Side-chain swaps in a nanobody designed against an mRNA interferase

The target was an mRNA interferase from unclassified Mycoplasmatales, or possibly one domain of it: MTEKLIRRGEVFWVDLPDSKGRELKEIHPCLVISNDRQNLFSPLITVMPITSLKAGDKIFPFQIFIQLKKESVILVDQIQTIDREKFLDRIAKVSEEIMEKVEKSLHITLSLKN

The starting nanobody binder, numbered sequentially like the target, was: QVKLEESGGGLVQAGGSLRLSCAASGRTGGIDAMGWFRQTPGKERELVAAIMGSGGQTHYADSVKGRFTISRDNAKSTVYLQMNSLKPEDTAVYYCAADSPREDDVYWGPGTQVTVSS

Predicted starting complex, target first:
């Protein structure tokens, strides 16, 4: 049975929409970045997708390395808002250190002022 | 400070109905969203239904859609959960919660037991 609560800093399998117009579902690991008040009450949760690193891949300045079962990166520039009903199993919870890196990268990516 | 108090729980046969109430008192002017959550032993709380600020937009867990209705009386600072067509799987402690964004906090009630017998 899957966990029902969704919290900031947790990684879930999420059923993302097919960006290529295919009818196959795409299930991806995603980092929850929305605050926990939104996560409790809203039908919509804000996430960043996580993808595996392949041999020879470069990590761009705004991507954050994370060790899951495979070496992976958080795609800070691919923010998505997803219906909570699309959330499947919880995979992990990232460290406060990783969340701080994500927050700094968001300021740069979105040109947020201090 | 906000204090929440649930009422209306109890024992009911499958197919029956219950209406839960949650009254908010204290500094209620900062409350935005309110909702109902439930918890069975050994599991985390899950969202049942939520109602957003004065605009009243609602949403429900898939397991209760069509059977439960959340509503709100802003004048009384009270939220309700009408539970119809109850199933044994609905047995849980039901908690009221209120979001207070200005205070950067969420307030919880002590919970009320709902038991649905077959």
């Amino acid at each position: 049975m899957t966990e029902k609560l969704i919290r900031r800093g947790e990684v879930f399998w999420v059923d993302l929409p097919d960006s290529k117009g295919r009818e196959l579902k795409e299930i991806h690991p995603c980092l929850v970045i929305s605050n926990d008040r939104q996560n409790l009450f809203s039908p919509l949760i804000t996430v960043m997708p996580i993808t595996s690193l392949k041999a020879g891949d470069k990590i761009f300045p705004f991507q954050i390395f994370i060790q899951l079962k495979k070496e992976s990166v958080i795609l800070v520039d691919q923010i998505q808002t997803i219906d909570r009903e699309k959330f499947l199993d919880r995979i992990a919870k990232v460290s406060e250190e990783i969340m701080e890196k994500v927050e700094k990268s968001l300021h740069i990516t979105l040109s947020l002022k201090n | 400070q906000v204090k929440l108090e649930e009422s209306g729980g109890g024992l009911v046969q499958a197919g029956g109905s219950l209406r839960l109430s949650c009254a908010a008192s204290g500094r209620t002017g900062g409350i935005d969203a309110m909702g109902w959550f439930r918890q069975t032993p050994g599991k985390e709380r899950e969202l049942v239904a939520a109602i957003m600020g004065s605009g009243g937009q609602t949403h429900y867990a898939d397991s209760v859609k069509g059977r439960f209705t959340i509503s709100r009386d802003n004048a009384k600072s009270t939220v309700y959960l009408q539970m119809n067509s109850l199933k044994p799987e609905d047995t849980a402690v039901y908690y009221c919660a209120a979001d207070s964004p200005r205070e950067d906090d969420v307030y919880w009630g002590p919970g009320t037991q709902v038991t649905v017998s077959s």

All structures and effects on binding were computed rather than measured, and may be mistaken.

With Val106→Trp in the binder's CDR3, predicted binding was far weaker than for the starting sequence, which remained the working design. Valine had packed against the target's Arg37, Leu40 and Phe41, whereas the variant could not be placed reliably. Tryptophan's rigid, fused rings may have fitted this surface poorly.

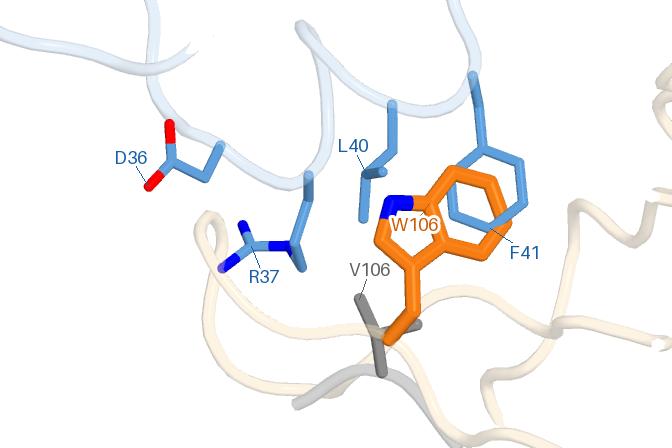
Val106→Trp laid onto the earlier pose near target Asp36, Arg37, Leu40 and Phe41, with the old side chain gray, the new one orange and target residues blue. These views use one predicted model apiece and draw its polar contacts as dashes; the text counts only contacts that most of the models share.

In the second trial, Ala50→Gly, Ala97→Arg and Asp104→Thr sharply lowered predicted binding and were discarded. Both alanines had rested against the target's Phe41, and Asp104 had formed a salt bridge with its Arg37. No dependable pose emerged. Removing that charge pair and putting a long, positive side chain beside the phenyl ring were both plausible causes.

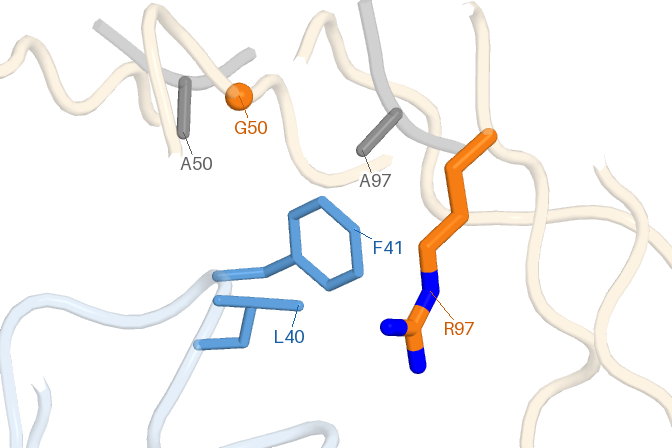
Ala97→Arg and Ala50→Gly with target Leu40 and Phe41.

In the variant with Asp99→Glu, Pro101→Ser and Asp104→Ala, all in CDR3, modelled recognition was poorer, and the working design stood. Both aspartates had paired with the target's Arg37, which Pro101 only grazed. The new arrangement was uncertain, but alanine could not supply a charge, and the longer glutamate may have misplaced the one that remained.

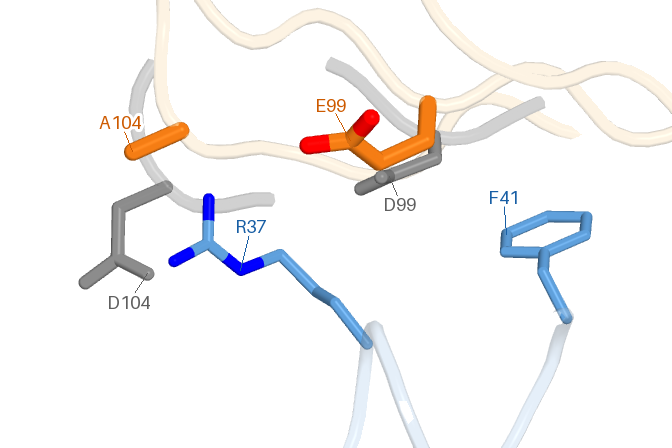
Asp99→Glu and Asp104→Ala with target Arg37 and Phe41.

Asp99→Ser, Asp104→Glu and Val106→Ser in the binder left predicted binding essentially as it was, and were not kept. Ser99 still packed against the target's Arg37 and Phe41, but the original salt bridges to Arg37 disappeared, Ser106 made little contact, and binder His59 lost its hydrogen bond to the Phe41 backbone. Possibly in compensation, binder Asp32 paired with Arg37, and Met52 settled against the target's Phe41 and Ser42.

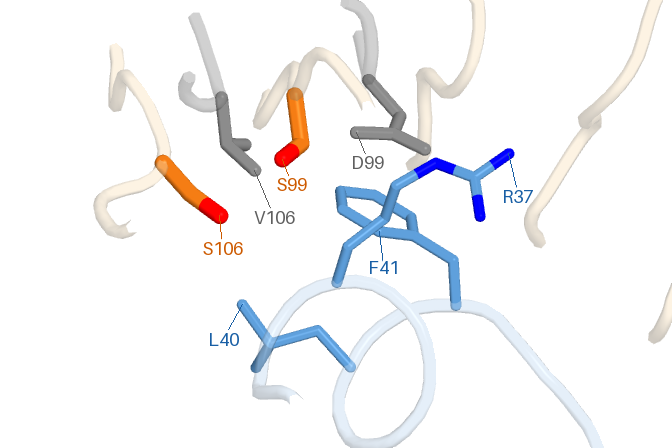
Asp99→Ser and Val106→Ser with target Arg37, Leu40 and Phe41.

Carrying Gly35→Asn, Asp99→Thr and Pro101→Tyr, the binder was expected to attach far less firmly, and the swaps were dropped. Gly35 of CDR1 had lain at the edge of the target's Phe41, and Pro101 at the edge of Arg37. With no trustworthy pose, added bulk at those positions could not be separated from the loss of Asp99's charge.

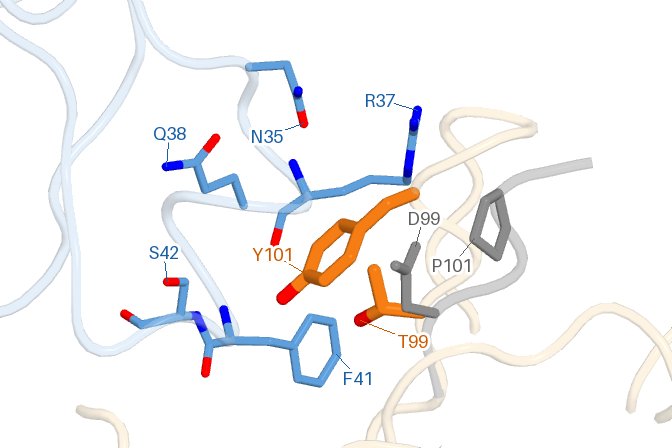
Pro101→Tyr and Asp99→Thr laid onto the earlier pose near target Arg37, Gln38 and Phe41.

With Ala98→Leu, Pro101→Lys and Val106→Leu in place, computed binding was weaker than for the working design, which was retained. Ala98 had only brushed the target's Phe41, while Val106 had packed against it. The variant's position was unresolved, although lysine may have been repelled by the target's Arg37, and the leucines may have altered the loop's fit.

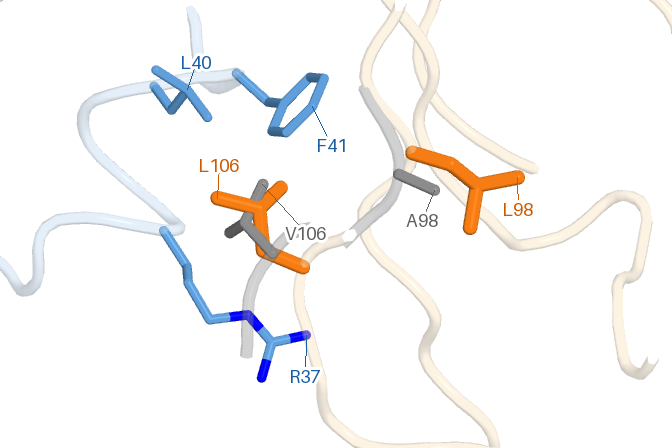
Val106→Leu and Ala98→Leu with target Arg37, Leu40 and Phe41.

In the seventh trial, His59→Ile, Asp99→Ile and Val106→Ile lowered predicted binding and were set aside. His59 of CDR2 had hydrogen-bonded to the backbone of the target's Phe41 and packed against Ser42 and Pro43. Isoleucine's side chain could reproduce neither that bond nor Asp99's salt bridge, a possible explanation that the uncertain pose could not confirm.

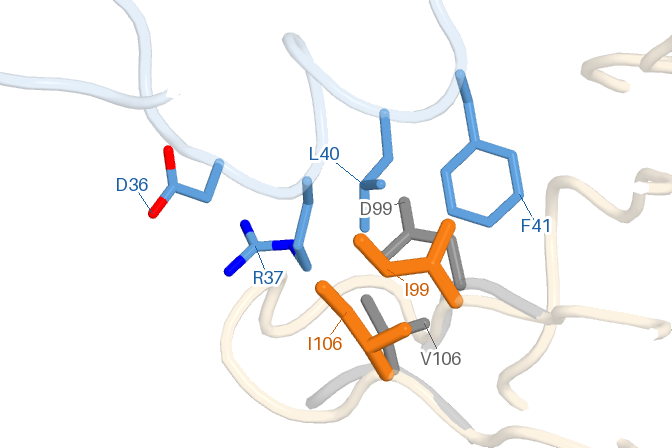
Asp99→Ile and Val106→Ile laid onto the earlier pose near target Asp36, Arg37, Leu40 and Phe41.

In the Met34→Tyr, His59→Met and Ala97→Met variant, predicted recognition was poorer, so the working design was unchanged. All three original residues had bordered the target's Phe41, Met34 only marginally. No clear binding mode was found. The swaps removed histidine's polar ring and may have crowded the space that Phe41 occupied.

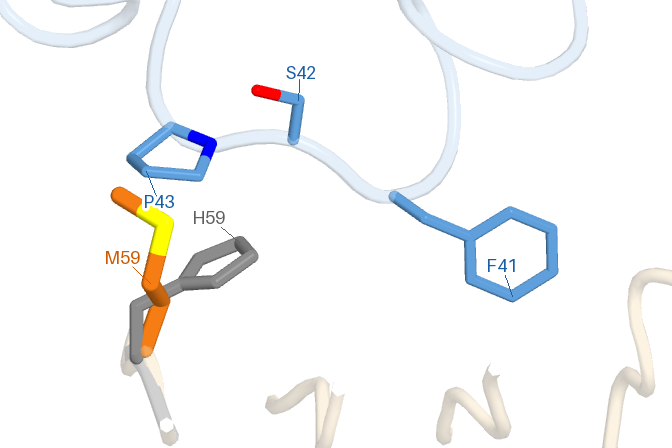
His59→Met laid onto the earlier pose near target Phe41, Ser42 and Pro43.

Ala33→Ile, Ala97→Ile and Ala98→Phe in the binder greatly weakened modelled binding and were not adopted. Ala33 and Ala97 had packed against the target's Phe41, with Ala98 on the periphery. The variant had no convincing placement. Although hydrophobic groups generally suit a phenyl ring, these larger ones probably filled the hollow that received it.

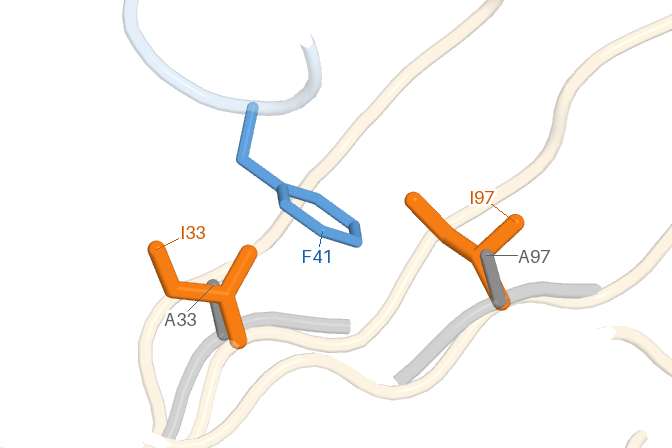
Ala33→Ile and Ala97→Ile laid onto the earlier pose near target Phe41.

Carrying Gly35→Pro, Ala98→Ile and Asp104→Leu, the binder was predicted to hold the target much less firmly, and these swaps were also dropped. Gly35 and Ala98 had made slight contact with the target's Phe41. The complex could not be modelled with confidence, but proline may have distorted the local backbone, and leucine could not replace Asp104's salt bridge to Arg37.

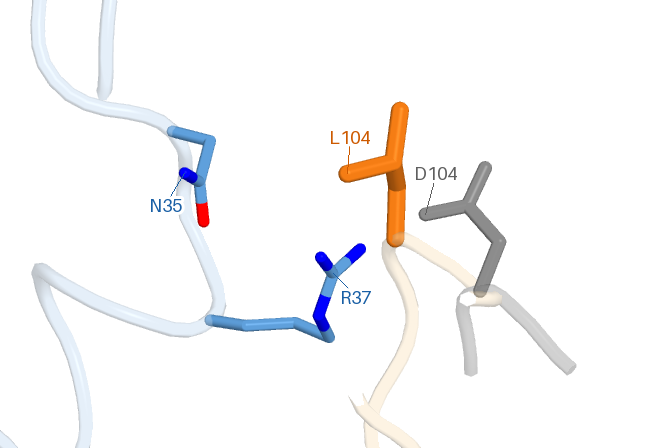
Asp104→Leu laid onto the earlier pose near target Asn35 and Arg37.

With Ala97→Asn alone, predicted binding was far weaker, and the working design kept its alanine. That methyl group had packed against the target's Phe41, and the variant lacked a reliable pose. Together with the arginine, methionine and isoleucine variants, this suggested that position 97 had little room for anything larger.

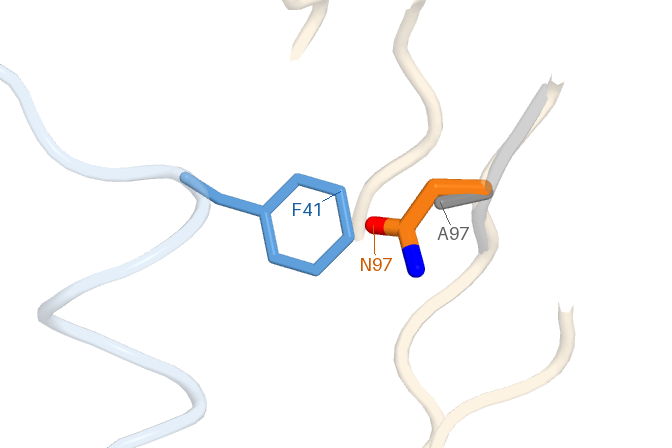
Ala97→Asn laid onto the earlier pose near target Phe41.

In the twelfth trial, Gly35→Ser, Ala98→Asn and Asp104→Thr markedly lowered computed binding and were discarded. The swaps enlarged two small residues near the target's Phe41 and removed a charge partner of Arg37. Either could have mattered, and the new contacts were too uncertain to distinguish them.

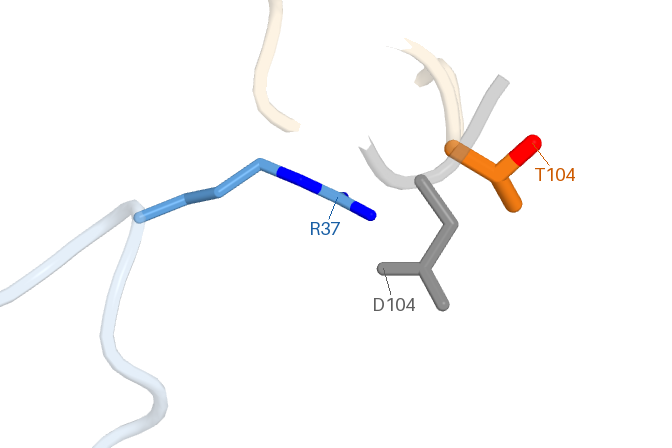
Asp104→Thr with target Arg37.

In the Met52→Gln variant, predicted recognition was better, and it became the working design. This CDR2 methionine had scarcely reached the target's Phe41, whereas glutamine hydrogen-bonded to its backbone. An amide on a side chain of similar length probably suited that exposed polar group. In the binder's framework, Asp62 also moved from the target's like-charged Glu85 to Met1.

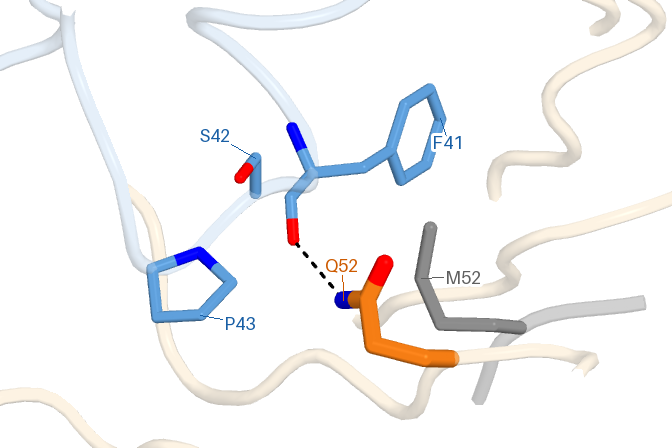
Met52→Gln with target Phe41, Ser42 and Pro43.

Asp104→Thr on its own weakened predicted binding relative to the new working design and was not kept. The salt bridge to the target's Arg37 gave way to backbone hydrogen bonds between that arginine and the binder's Thr104 and Pro101, while binder Asp62 lost contact with target Met1. Neutral bonds apparently did not make up for the charge pair.

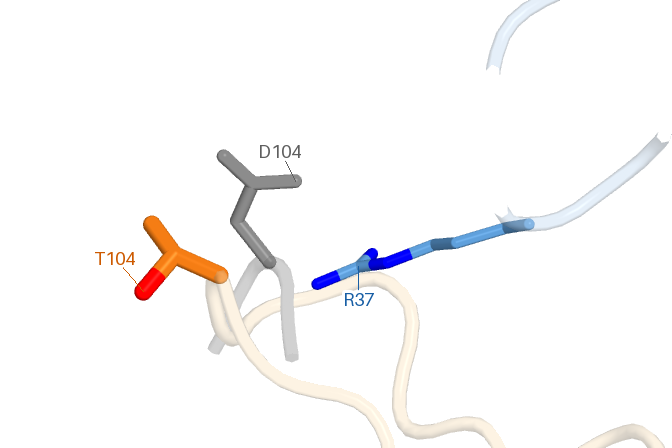
Asp104→Thr with target Arg37, the old binder laid onto the new pose.

Carrying Asp105→Ala, the binder was expected to attach about as firmly as before, and the swap was not taken up. Both residues only skimmed the target's Arg37. Unlike its neighbour Asp104, this aspartate had formed no salt bridge, which probably made its charge dispensable.

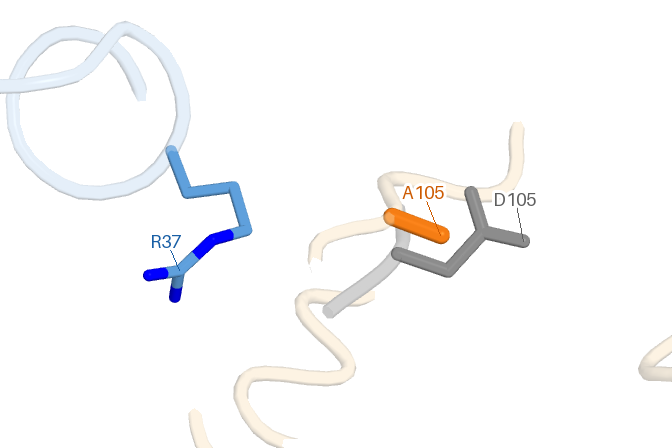
Asp105→Ala with target Arg37.

With Gly29→Phe, Met34→Gly and Arg102→Glu in place, modelled binding was stronger, and all three entered the working design. Positions 29 and 102 had no consistent target contact before or after, and position 34 stayed marginal to the target's Phe41. Binder Gln52 exchanged its hydrogen bond for packing against target Ser42, while His59 gained packing on Phe41 and Phe37 lost it. These shifts did not clearly explain the gain, which may have reflected loop shape or overall charge.

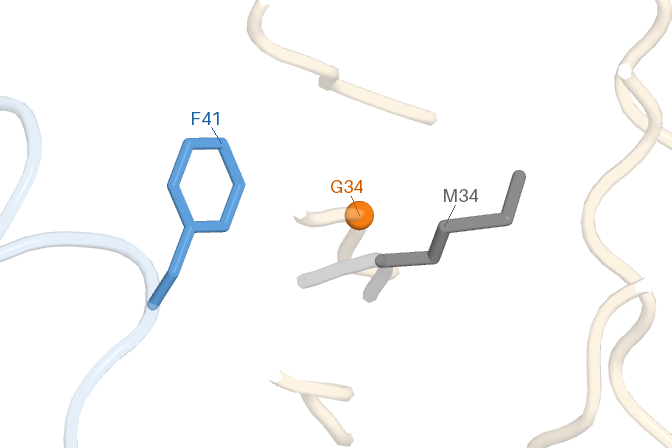
Met34→Gly with target Phe41.

Tried on this background, Asp105→Ala kept predicted binding steady and was again left out. The aspartate had no persistent contact with the target, and alanine came only just within reach of its Arg37, consistent with a position outside the main interface.

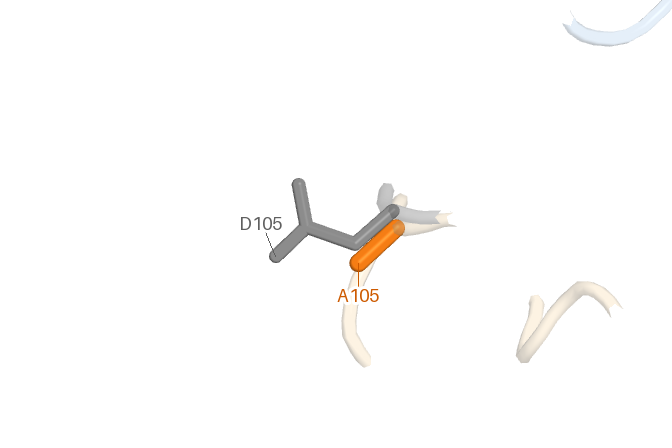
Asp105→Ala, with no target residue close enough to be drawn.

In the Ala33→Gly, Asp105→Ala and Val106→Tyr variant, computed recognition was better, and it became the working design. Tyr106 kept valine's contacts with the target's Arg37, Leu40 and Phe41 and extended to Asp36, while binder Trp108 gained packing on target Leu5. Gly33 had less contact with Phe41 than alanine had, and Ala105 remained peripheral. Tyrosine's single ring and polar tip may have suited this partly charged surface better than tryptophan did, but its contribution was not isolated.

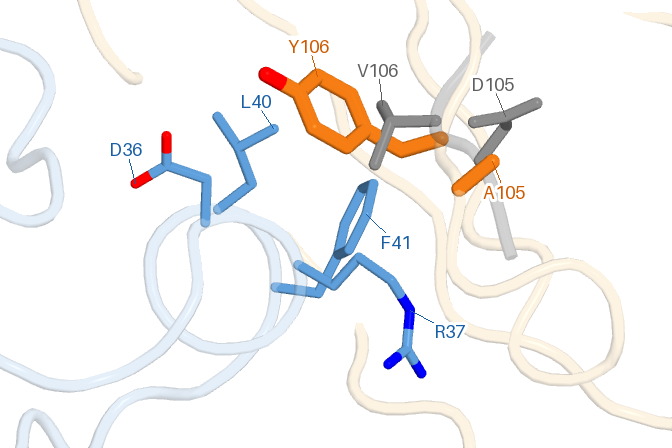
Val106→Tyr and Asp105→Ala with target Asp36, Arg37, Leu40 and Phe41.

Ile31→Asn, Asp32→Asn and Tyr106→Val in the binder left predicted binding roughly unchanged and were not retained. Neither CDR1 position engaged the target steadily, before or after. Valine gave up the target's Asp36 but kept Arg37, Leu40 and Phe41. Binder Trp108 lost target Leu5, and binder Asp62 approached the like-charged Glu85. Unless the asparagines offset these changes, tyrosine alone was unlikely to explain the preceding gain.

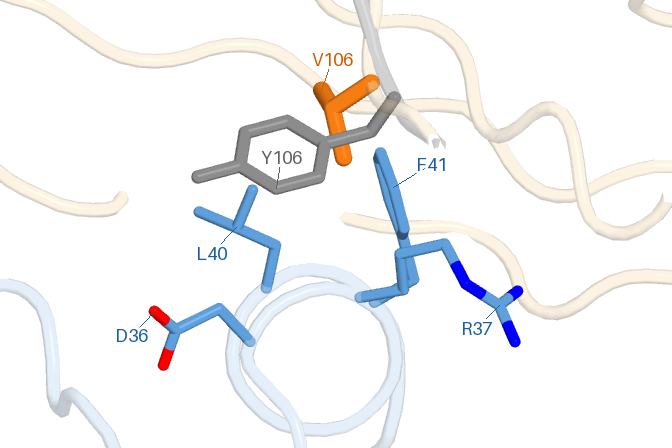
Tyr106→Val with target Asp36, Arg37, Leu40 and Phe41.

The best design overall came from the eighteenth trial and carried Gly29→Phe, Ala33→Gly, Met34→Gly, Met52→Gln, Arg102→Glu, Asp105→Ala and Val106→Tyr. It was predicted to bind far better than the starting nanobody, although its modelled interface was only moderately certain.

Its sequence was: QVKLEESGGGLVQAGGSLRLSCAASGRTFGIDGGGWFRQTPGKERELVAAIQGSGGQTHYADSVKGRFTISRDNAKSTVYLQMNSLKPEDTAVYYCAADSPEEDAYYWGPGTQVTVSS

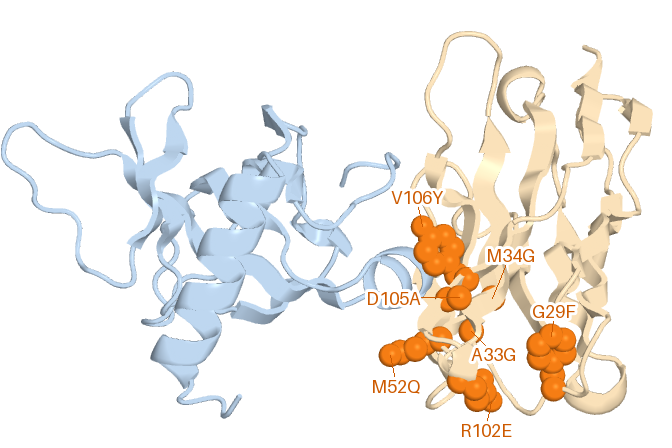
The whole final complex, with the target pale blue, the binder pale orange and side chains that differ from the start as orange spheres.

Overall, the predictions favored a binder built around the target's helical Arg37, Leu40 and Phe41. Phe41 was best received by small residues: alanine at binder positions 50 and 97, and glycine or alanine at 33. Arg37 called for acidic partners, supplied by Asp99 and Asp104. Valine or tyrosine at 106 covered all three target residues, with framework Phe37 and Trp108 adding hydrophobic packing on Leu40 and Leu5. Polar Gln52 and His59 suited the target's adjoining Ser42–Pro43 loop. At the rim, binder Glu44 and Lys65 paired with target Arg90 and Glu85, though no swap tested them.

The predictions disfavored tryptophan at 106, enlarging Ala97, and removing Asp104's charge without another partner for Arg37. Larger residues at 33, 34, 35 and 98 and hydrophobic replacements for His59 also fared poorly, but were tested only in combination. Above all, the models favored leaving room for Phe41 and keeping negative charge beside Arg37.